Antibody Fv variants against a Mesorhizobium LuxR-type protein

The target was an HTH luxR-type domain-containing protein from an unclassified Mesorhizobium, possibly represented here by a single domain.

Target sequence: MLFAQSTIFGANGCGAETMERPPIEEIPNLSTRERECILWTARGKSSWEMGKILNISENTVNFHMKNVMRKLGAGSRTVAAIKAVSFGILELEEVVTATELSSGDD

Starting Fv: VH: QVQLQQSGPELEKPGASVKISCKASGYTFKYAVFNWVKQSHGKSLEWIGLIEAQDDDTSYNQKFRGKATLTVDKSSSTAYMDLLSLTSEDSAVYFCARSRTPTDHFRYWGSGTPVTVSS VL: DIELTQSPAIMSASPGEKVTMTCSASSSVFLIHWYQQKSGTSPKRWIYDTSNLSSGVPGRFSGSGSGNSYSLTISSVEAEDDATYYCQQSKSGSYTFGSGTKVEIK

Predicted structure:
Amino acid sequence: MLFAQSTIFGANGCGAETMERPPIEEIPNLSTRERECILWTARGKSSWEMGKILNISENTVNFHMKNVMRKLGAGSRTVAAIKAVSFGILELEEVVTATELSSGDD
Amino acid sequence: QVQLQQSGPELEKPGASVKISCKASGYTFKYAVFNWVKQSHGKSLEWIGLIEAQDDDTSYNQKFRGKATLTVDKSSSTAYMDLLSLTSEDSAVYFCARSRTPTDHFRYWGSGTPVTVSS
Amino acid sequence: DIELTQSPAIMSASPGEKVTMTCSASSSVFLIHWYQQKSGTSPKRWIYDTSNLSSGVPGRFSGSGSGNSYSLTISSVEAEDDATYYCQQSKSGSYTFGSGTKVEIK
Repeated sequence: MLFAQSTIFGANGCGAETMERPPIEEIPNLSTRERECILWTARGKSSWEMGKILNISENTVNFHMKNVMRKLGAGSRTVAAIKAVSFGILELEEVVTATELSSGDD
Repeated sequence: QVQLQQSGPELEKPGASVKISCKASGYTFKYAVFNWVKQSHGKSLEWIGLIEAQDDDTSYNQKFRGKATLTVDKSSSTAYMDLLSLTSEDSAVYFCARSRTPTDHFRYWGSGTPVTVSS
Repeated sequence: DIELTQSPAIMSASPGEKVTMTCSASSSVFLIHWYQQKSGTSPKRWIYDTSNLSSGVPGRFSGSGSGNSYSLTISSVEAEDDATYYCQQSKSGSYTFGSGTKVEIK
């Protein structure tokens, strides 16, 4: 049973902070709504904005985000997004700031 | 880097069926969503439907219900679309595209599979 | 379904000109995505979440809008911008593409 390694984000941590990437079957089971919420959170959307995008209430978004944070073992939305990359739910390119990836004259 | 490799061009008779494949390489995620898009010559893009790799859940554009059937083989990271009861109206280029959720943009696109239905 | 109407259907421009194309939704949406397609090729994600440029997209491109009115602007067109641009929405969990704006560079 393996966890995704936290070094995906380039942390300077020692090996003690490294988590192995889990097998596909052991990636947390997120509902479709939970996956939608964490993805939009990583793209910088507020609960109100996500409610408009997903056609659900802000309170419902907050409920899903609470469940996502619990399932990912995260104390904040930022840590949840980082852990979602570690589990392979999000791709690194989508979490790295748009400025670094989309700087003008590529 | 994620790549979507589609099967080659198809030439079929009216009334036949065709099965188009879309193989993902690079990453295989539990939550991958494969979208299918039709583009007739000189016309816009039409979304056909999607399949979620996690649980084989499908969603179809109403226009394509009964025309298209979407499946996925998780072990090979390959999505399939069957087109049934072909007519000349089905002649088009068919794209697969990958999103992370059923409401996300299409970040990765396949090269397209031309299908020609001759009378 | 939400219909997306793109205008104009075709436009011509000379290198260095500013061009703007619009995408109008039949009902309010929260976000629009844009794809570039060159003749004989697959669409490419160009602008996502209304205003974020995909990696490799030149800084002369911008996206804006809200509600049911969105636009893509090229501040100073170049020959490589010759393509068709499609808008896309997914608010209702069903994707709709606009009819496209073909940009011809003279």

The site spanned helices and adjoining loops, mixing charged residues such as target Arg35 and Glu36 with nonpolar ones such as Trp40 and Ile53. Numbering is sequential along each chain, not by an antibody scheme. All structures and binding changes were computed, not measured.

Variant 1. Heavy-chain Glu52→Trp + light-chain Ser54→Thr replaced a CDR-H2 glutamate paired with target Arg35 and a CDR-L2 serine without steady contact. Predicted affinity was lower than for the starting design. No reliable binding arrangement emerged, possibly because the bulky indole could not replace a salt bridge.

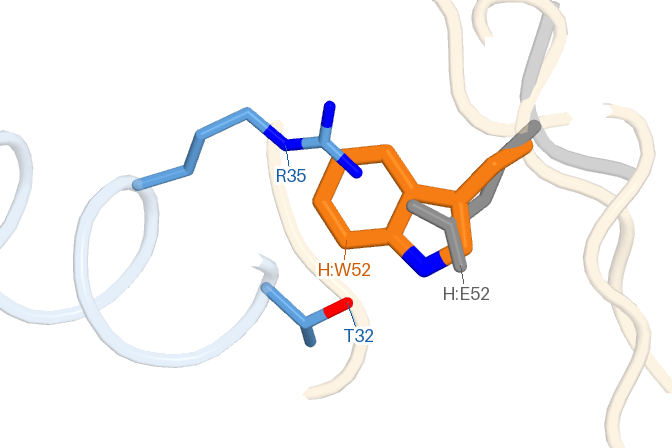
Heavy-chain Glu52→Trp near target Thr32 and Arg35, with the old side chain gray, the new one orange and target residues blue. Throughout, dashed lines are the polar contacts of just the one model drawn; only those that persist from model to model count as bonds in the text.

Variant 2. Heavy-chain Pro102→Leu + light-chain Asp49→Phe altered a CDR-H3 proline against target Thr32 and a CDR-L2 aspartate that touched target Trp40 and paired with Arg43. Predicted binding was reduced. The Fv had no dependable placement; either a looser loop or the lost charge could have contributed.

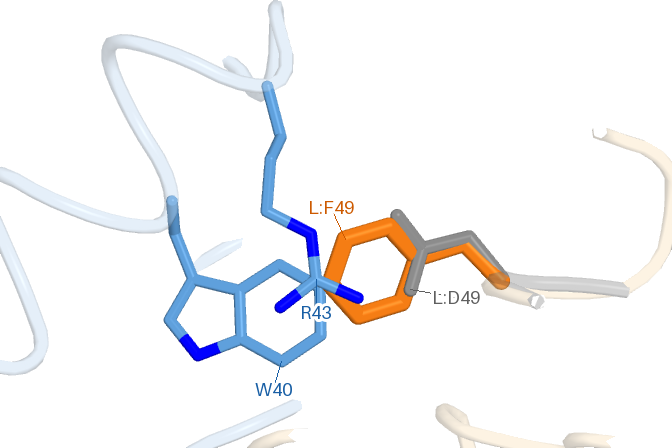
Light-chain Asp49→Phe, overlaid on the earlier pose, with target Trp40 and Arg43.

Variant 3. In heavy-chain Tyr31→Asp + light-chain Leu31→Phe, the CDR-H1 tyrosine had hydrogen-bonded to the target Pro28 backbone and lain against Arg35 and Ile89. The CDR-L1 leucine had touched target Trp40 and Ile53. By the model, this variant was less likely to bind. Its position was unresolved, perhaps reflecting lost aromatic packing or crowding by phenylalanine.

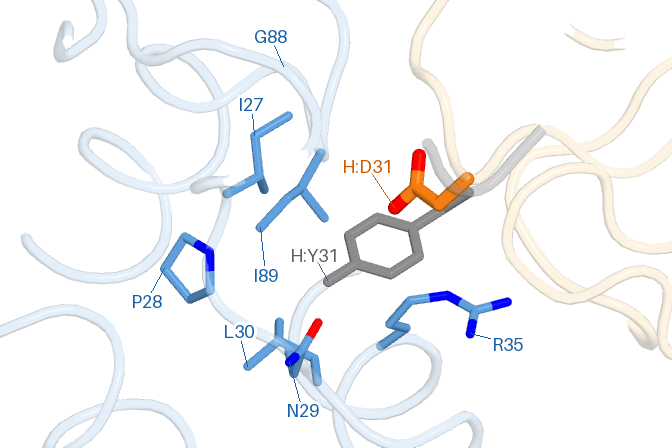
Heavy-chain Tyr31→Asp, overlaid on the earlier pose, with target Pro28, Arg35 and Ile89.

Variant 4. Heavy-chain Thr28→Asn + Arg100→Leu changed a CDR-H1 threonine without steady contact and a CDR-H3 arginine that touched target Leu39 and paired with Glu94, close to the like-charged Arg43. Predicted affinity was much higher, and this variant became the current lead. Heavy-chain Leu100 nestled against target Leu39, Leu90 and Glu94, its backbone hydrogen-bonding to Arg35, while heavy-chain Asn28 only grazed target Gly88 and Glu91. Better nonpolar packing and relief of repulsion plausibly outweighed the lost salt bridges, including that of light-chain Asp49, although neither replacement was tested alone.

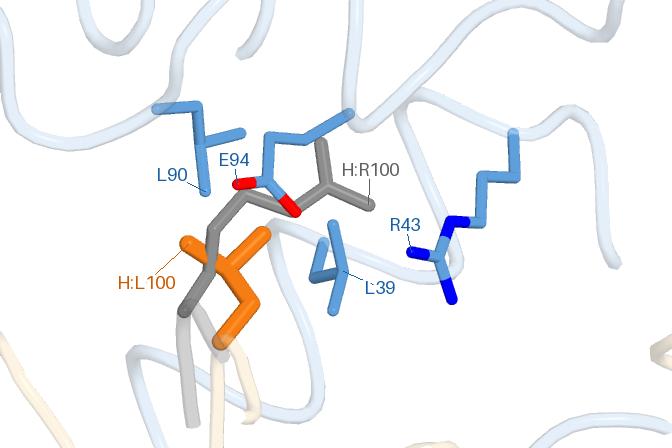
Heavy-chain Arg100→Leu among target Leu39, Arg43, Leu90 and Glu94.

Variant 5. Heavy-chain Glu52→Phe + light-chain Asp49→Trp removed a glutamate now hydrogen-bonded to target Thr32 and an aspartate beside target Trp40. Predicted binding was sharply reduced relative to the current lead. No credible complex was obtained, again suggesting that large rings suited one or both polar positions poorly.

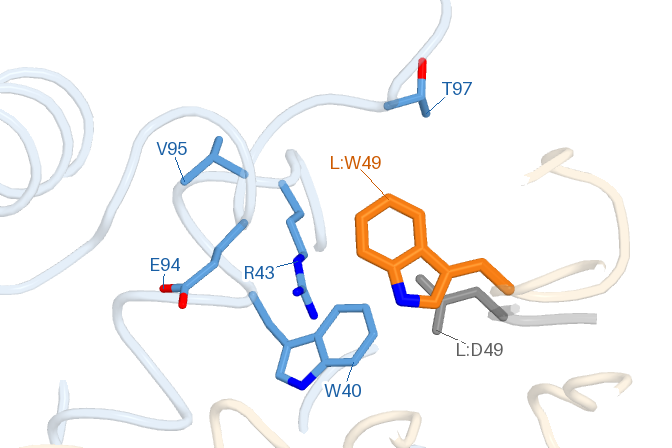
Light-chain Asp49→Trp near target Trp40, Arg43 and Glu94.

Variant 6. Heavy-chain Arg98→Leu + light-chain Tyr48→Asp replaced a CDR-H3 arginine paired with target Glu94 and a framework tyrosine that skimmed target Val96, Thr97 and Ala98. Predicted affinity was lower. Neither new residue held a contact, and light-chain Asp49 left target Trp40. Heavy-chain Thr103 newly reached target Trp40, Ile53 and Leu54, apparently without making up the losses.

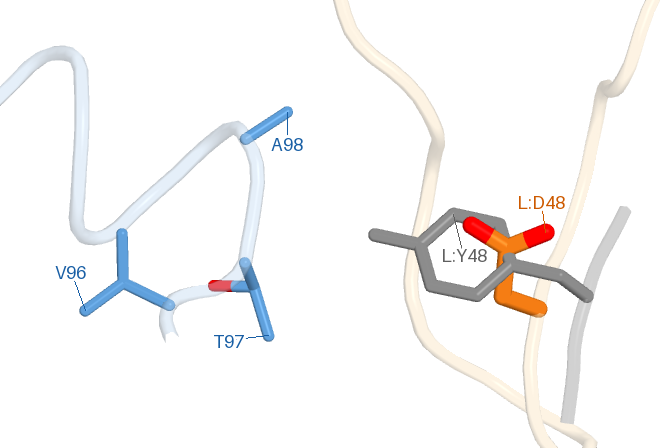
Light-chain Tyr48→Asp with target Val96, Thr97 and Ala98.

Variant 7. Heavy-chain Asp104→Ser + light-chain Phe30→Gln altered a CDR-H3 aspartate paired with target Arg43, though near Glu94, and a CDR-L1 ring covering target Trp48, Glu49, Lys52 and Ile53. The Fv was less likely to bind, by the model. The serine only brushed target Leu39, and the glutamine retained just Lys52 and Ile53. Light-chain Asp49 took over the salt bridge to target Arg43, so diminished packing may have mattered more.

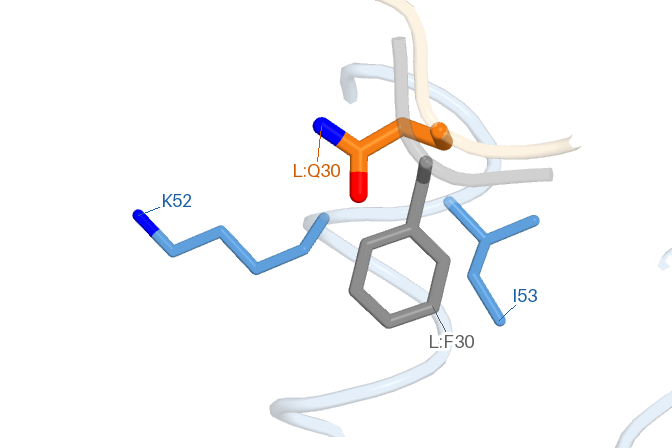
Light-chain Phe30→Gln with target Lys52 and Ile53, the earlier binder overlaid on the new pose.

Variant 8. Heavy-chain Thr101→Ile + Arg107→Lys involved CDR-H3 residues that touched target Glu36 and hydrogen-bonded to the target Glu93 backbone, respectively. Predicted binding was reduced. The isoleucine spread across target Arg35, Glu36 and Leu39, and the lysine paired with Glu94 instead. Losing arginine's hold on Glu93 may have been costly, but the contacts gave no clear explanation.

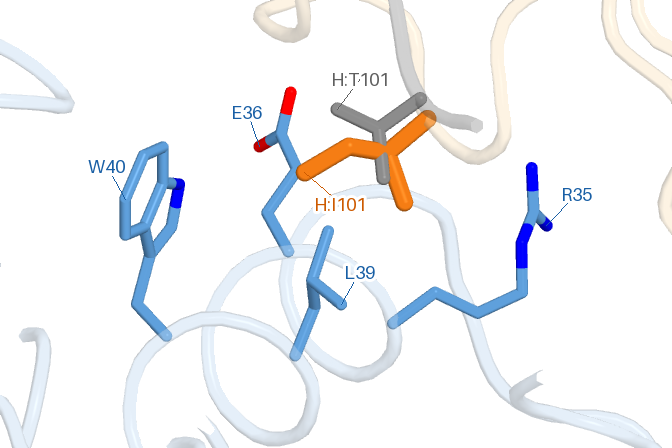
Heavy-chain Thr101→Ile with target Arg35, Glu36, Leu39 and Trp40.

Variant 9. Heavy-chain Leu100→Lys + Pro102→His replaced the leucine against target Leu39, Leu90 and Glu94 and the proline against target Thr32. Predicted affinity was far lower. The model could not place the Fv reliably, consistent with returning a positive charge to a largely nonpolar patch, though the histidine may have shared responsibility.

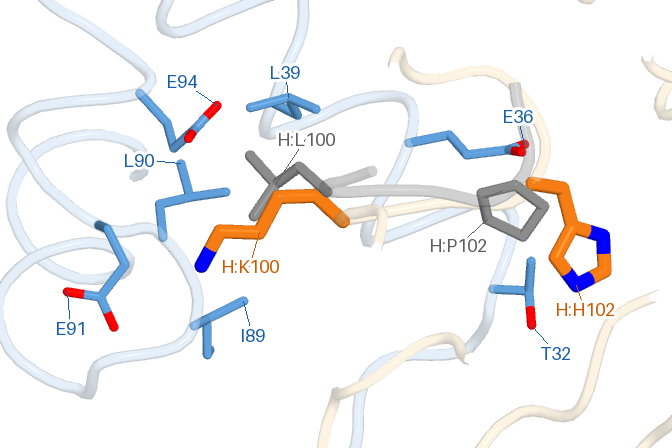
Heavy-chain Leu100→Lys + Pro102→His with target Thr32, Leu39, Leu90 and Glu94.

Variant 10. Heavy-chain Leu100→Thr + light-chain Phe30→Gly shortened that same leucine and removed the ring spanning target Trp48, Glu49, Lys52 and Ile53. By the model, binding was much less likely. The Fv sat differently, with the threonine making no steady contact and the glycine only grazing target Asn55. Stripping both hydrophobic patches probably left too little to anchor it.

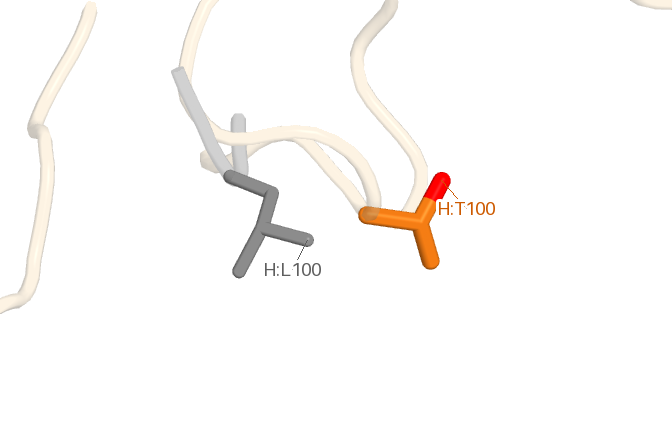
Heavy-chain Leu100→Thr, the earlier binder overlaid on the new pose.

Variant 11. Heavy-chain Tyr31→Asn + Gln54→Phe changed the tyrosine against target Arg35 and Ile89 and a CDR-H2 glutamine loosely adjoining target Asn29, Leu30 and Arg35. Predicted affinity was lower. The asparagine hydrogen-bonded to the target Gly88 backbone and the phenylalanine met Asn29, but heavy-chain Lys30 and Leu100 lost their hydrogen bonds. The tyrosine ring may have supported this whole region.

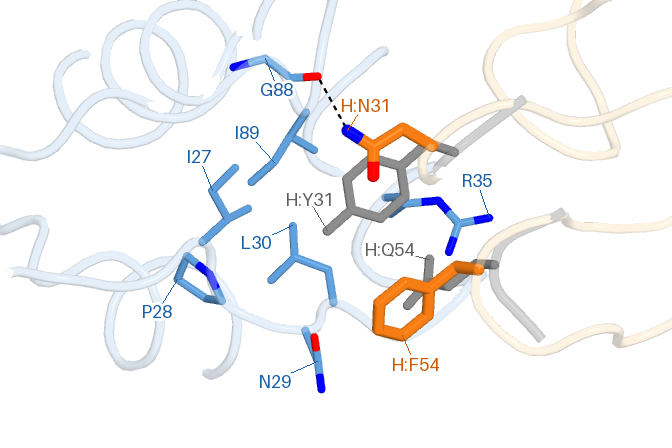
Heavy-chain Tyr31→Asn + Gln54→Phe with target Asn29, Arg35, Gly88 and Ile89.

Variant 12. Heavy-chain Phe34→Tyr + Thr103→Ser altered a CDR-H1 residue without steady contact and a CDR-H3 threonine that touched and hydrogen-bonded to target Glu36. Predicted binding was improved, making this the current lead. The serine kept the hydrogen bond, and the tyrosine stayed clear of the target. Heavy-chain Tyr31 and Gln54 gained packing against target Gly88 and Asn29, respectively, suggesting an indirect settling of the loops that could not be assigned to either replacement.

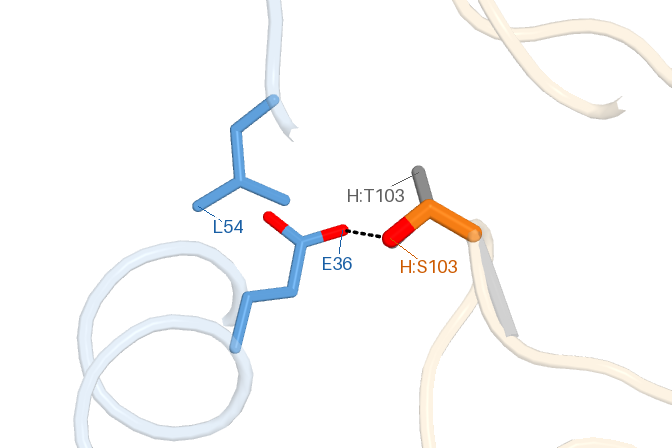
Heavy-chain Thr103→Ser with target Glu36 and Leu54.

Variant 13. Heavy-chain Lys30→Ile + Thr101→Val replaced a CDR-H1 lysine that touched target Ile24 and hydrogen-bonded to Asn29, and the threonine against target Glu36 and Leu39. Predicted binding was essentially unchanged, and the current lead was retained. The isoleucine had no steady contact, while the valine added target Arg35 and heavy-chain Arg98 paired with target Glu94. Gains and losses may have cancelled.

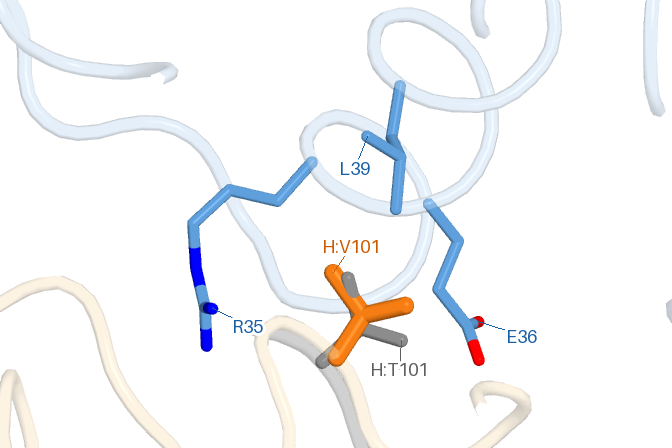
Heavy-chain Thr101→Val with target Arg35, Glu36 and Leu39.

Variant 14. Heavy-chain Leu100→Arg + Asp104→Met exchanged the leucine against target Leu39 and Glu94 and the aspartate that touched Leu39 and paired with Arg43. Predicted affinity was markedly lower. No trustworthy arrangement was found, plausibly because a positive charge returned near target Arg43 just as the compensating acid was removed.

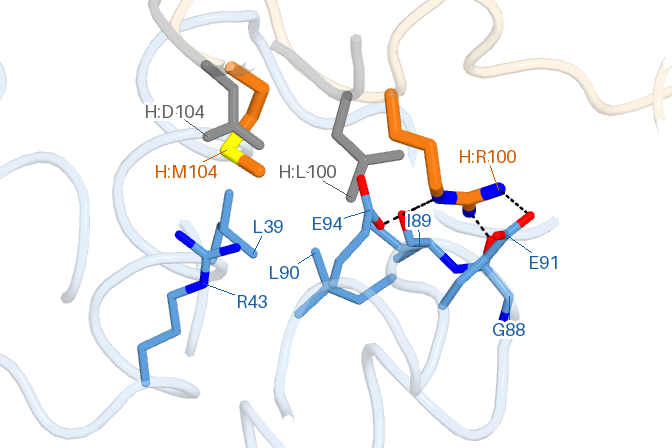
Heavy-chain Leu100→Arg + Asp104→Met with target Leu39, Arg43, Leu90 and Glu94.

Variant 15. Heavy-chain Glu52→Asp + light-chain Ser92→Leu changed the glutamate hydrogen-bonded to target Thr32 and a CDR-L3 serine at the edge of target Asn55. This variant was less likely to bind, by the model. The aspartate paired with target Arg35 instead, the leucine found no steady partner, and the heavy-chain Tyr31 backbone lost its hydrogen bond to target Arg35. Side-chain reach may therefore have mattered as well as charge.

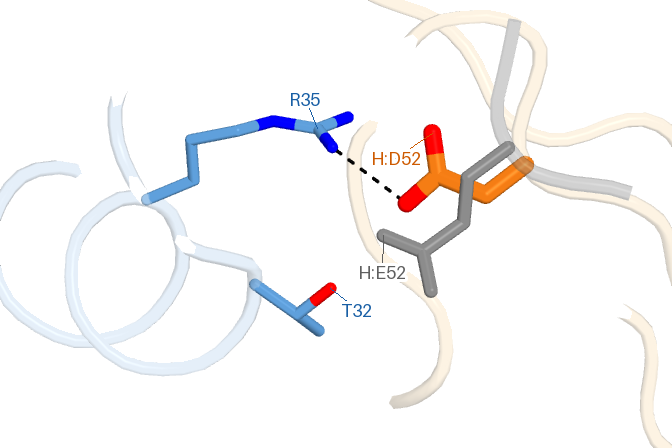
Heavy-chain Glu52→Asp with target Thr32 and Arg35.

The best design was variant 12, carrying heavy-chain Thr28→Asn + Phe34→Tyr + Arg100→Leu + Thr103→Ser. Its predicted affinity was much higher than the starting design's, with moderate confidence in the modelled interface.

Final Fv: VH: QVQLQQSGPELEKPGASVKISCKASGYNFKYAVYNWVKQSHGKSLEWIGLIEAQDDDTSYNQKFRGKATLTVDKSSSTAYMDLLSLTSEDSAVYFCARSLTPSDHFRYWGSGTPVTVSS VL: DIELTQSPAIMSASPGEKVTMTCSASSSVFLIHWYQQKSGTSPKRWIYDTSNLSSGVPGRFSGSGSGNSYSLTISSVEAEDDATYYCQQSKSGSYTFGSGTKVEIK

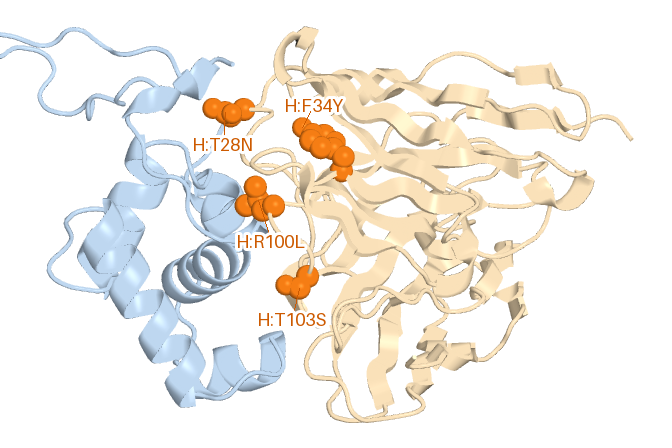
The final complex, with the target pale blue, the binder pale orange and side chains differing from the start as orange spheres.

The predictions favored hydrophobic anchors bordered by matched polar groups, although paired replacements left individual contributions uncertain. The clearest preference was for leucine at heavy-chain position 100, against target Leu39. Aromatic rings were favored at heavy-chain 31, by target Ile89, and light-chain 30, over target Trp48, Lys52 and Ile53. Around them, the preferred heavy-chain residues were Glu52 for target Thr32, Pro102 within the loop, a small hydroxyl side chain at 103 for target Glu36, Asp104 for target Arg43, and Arg107 for target Glu93 and Glu94. The predictions argued against a positive or short polar side chain at heavy-chain 100, removal of either aromatic anchor, and bulky rings at heavy-chain 52 or light-chain 49.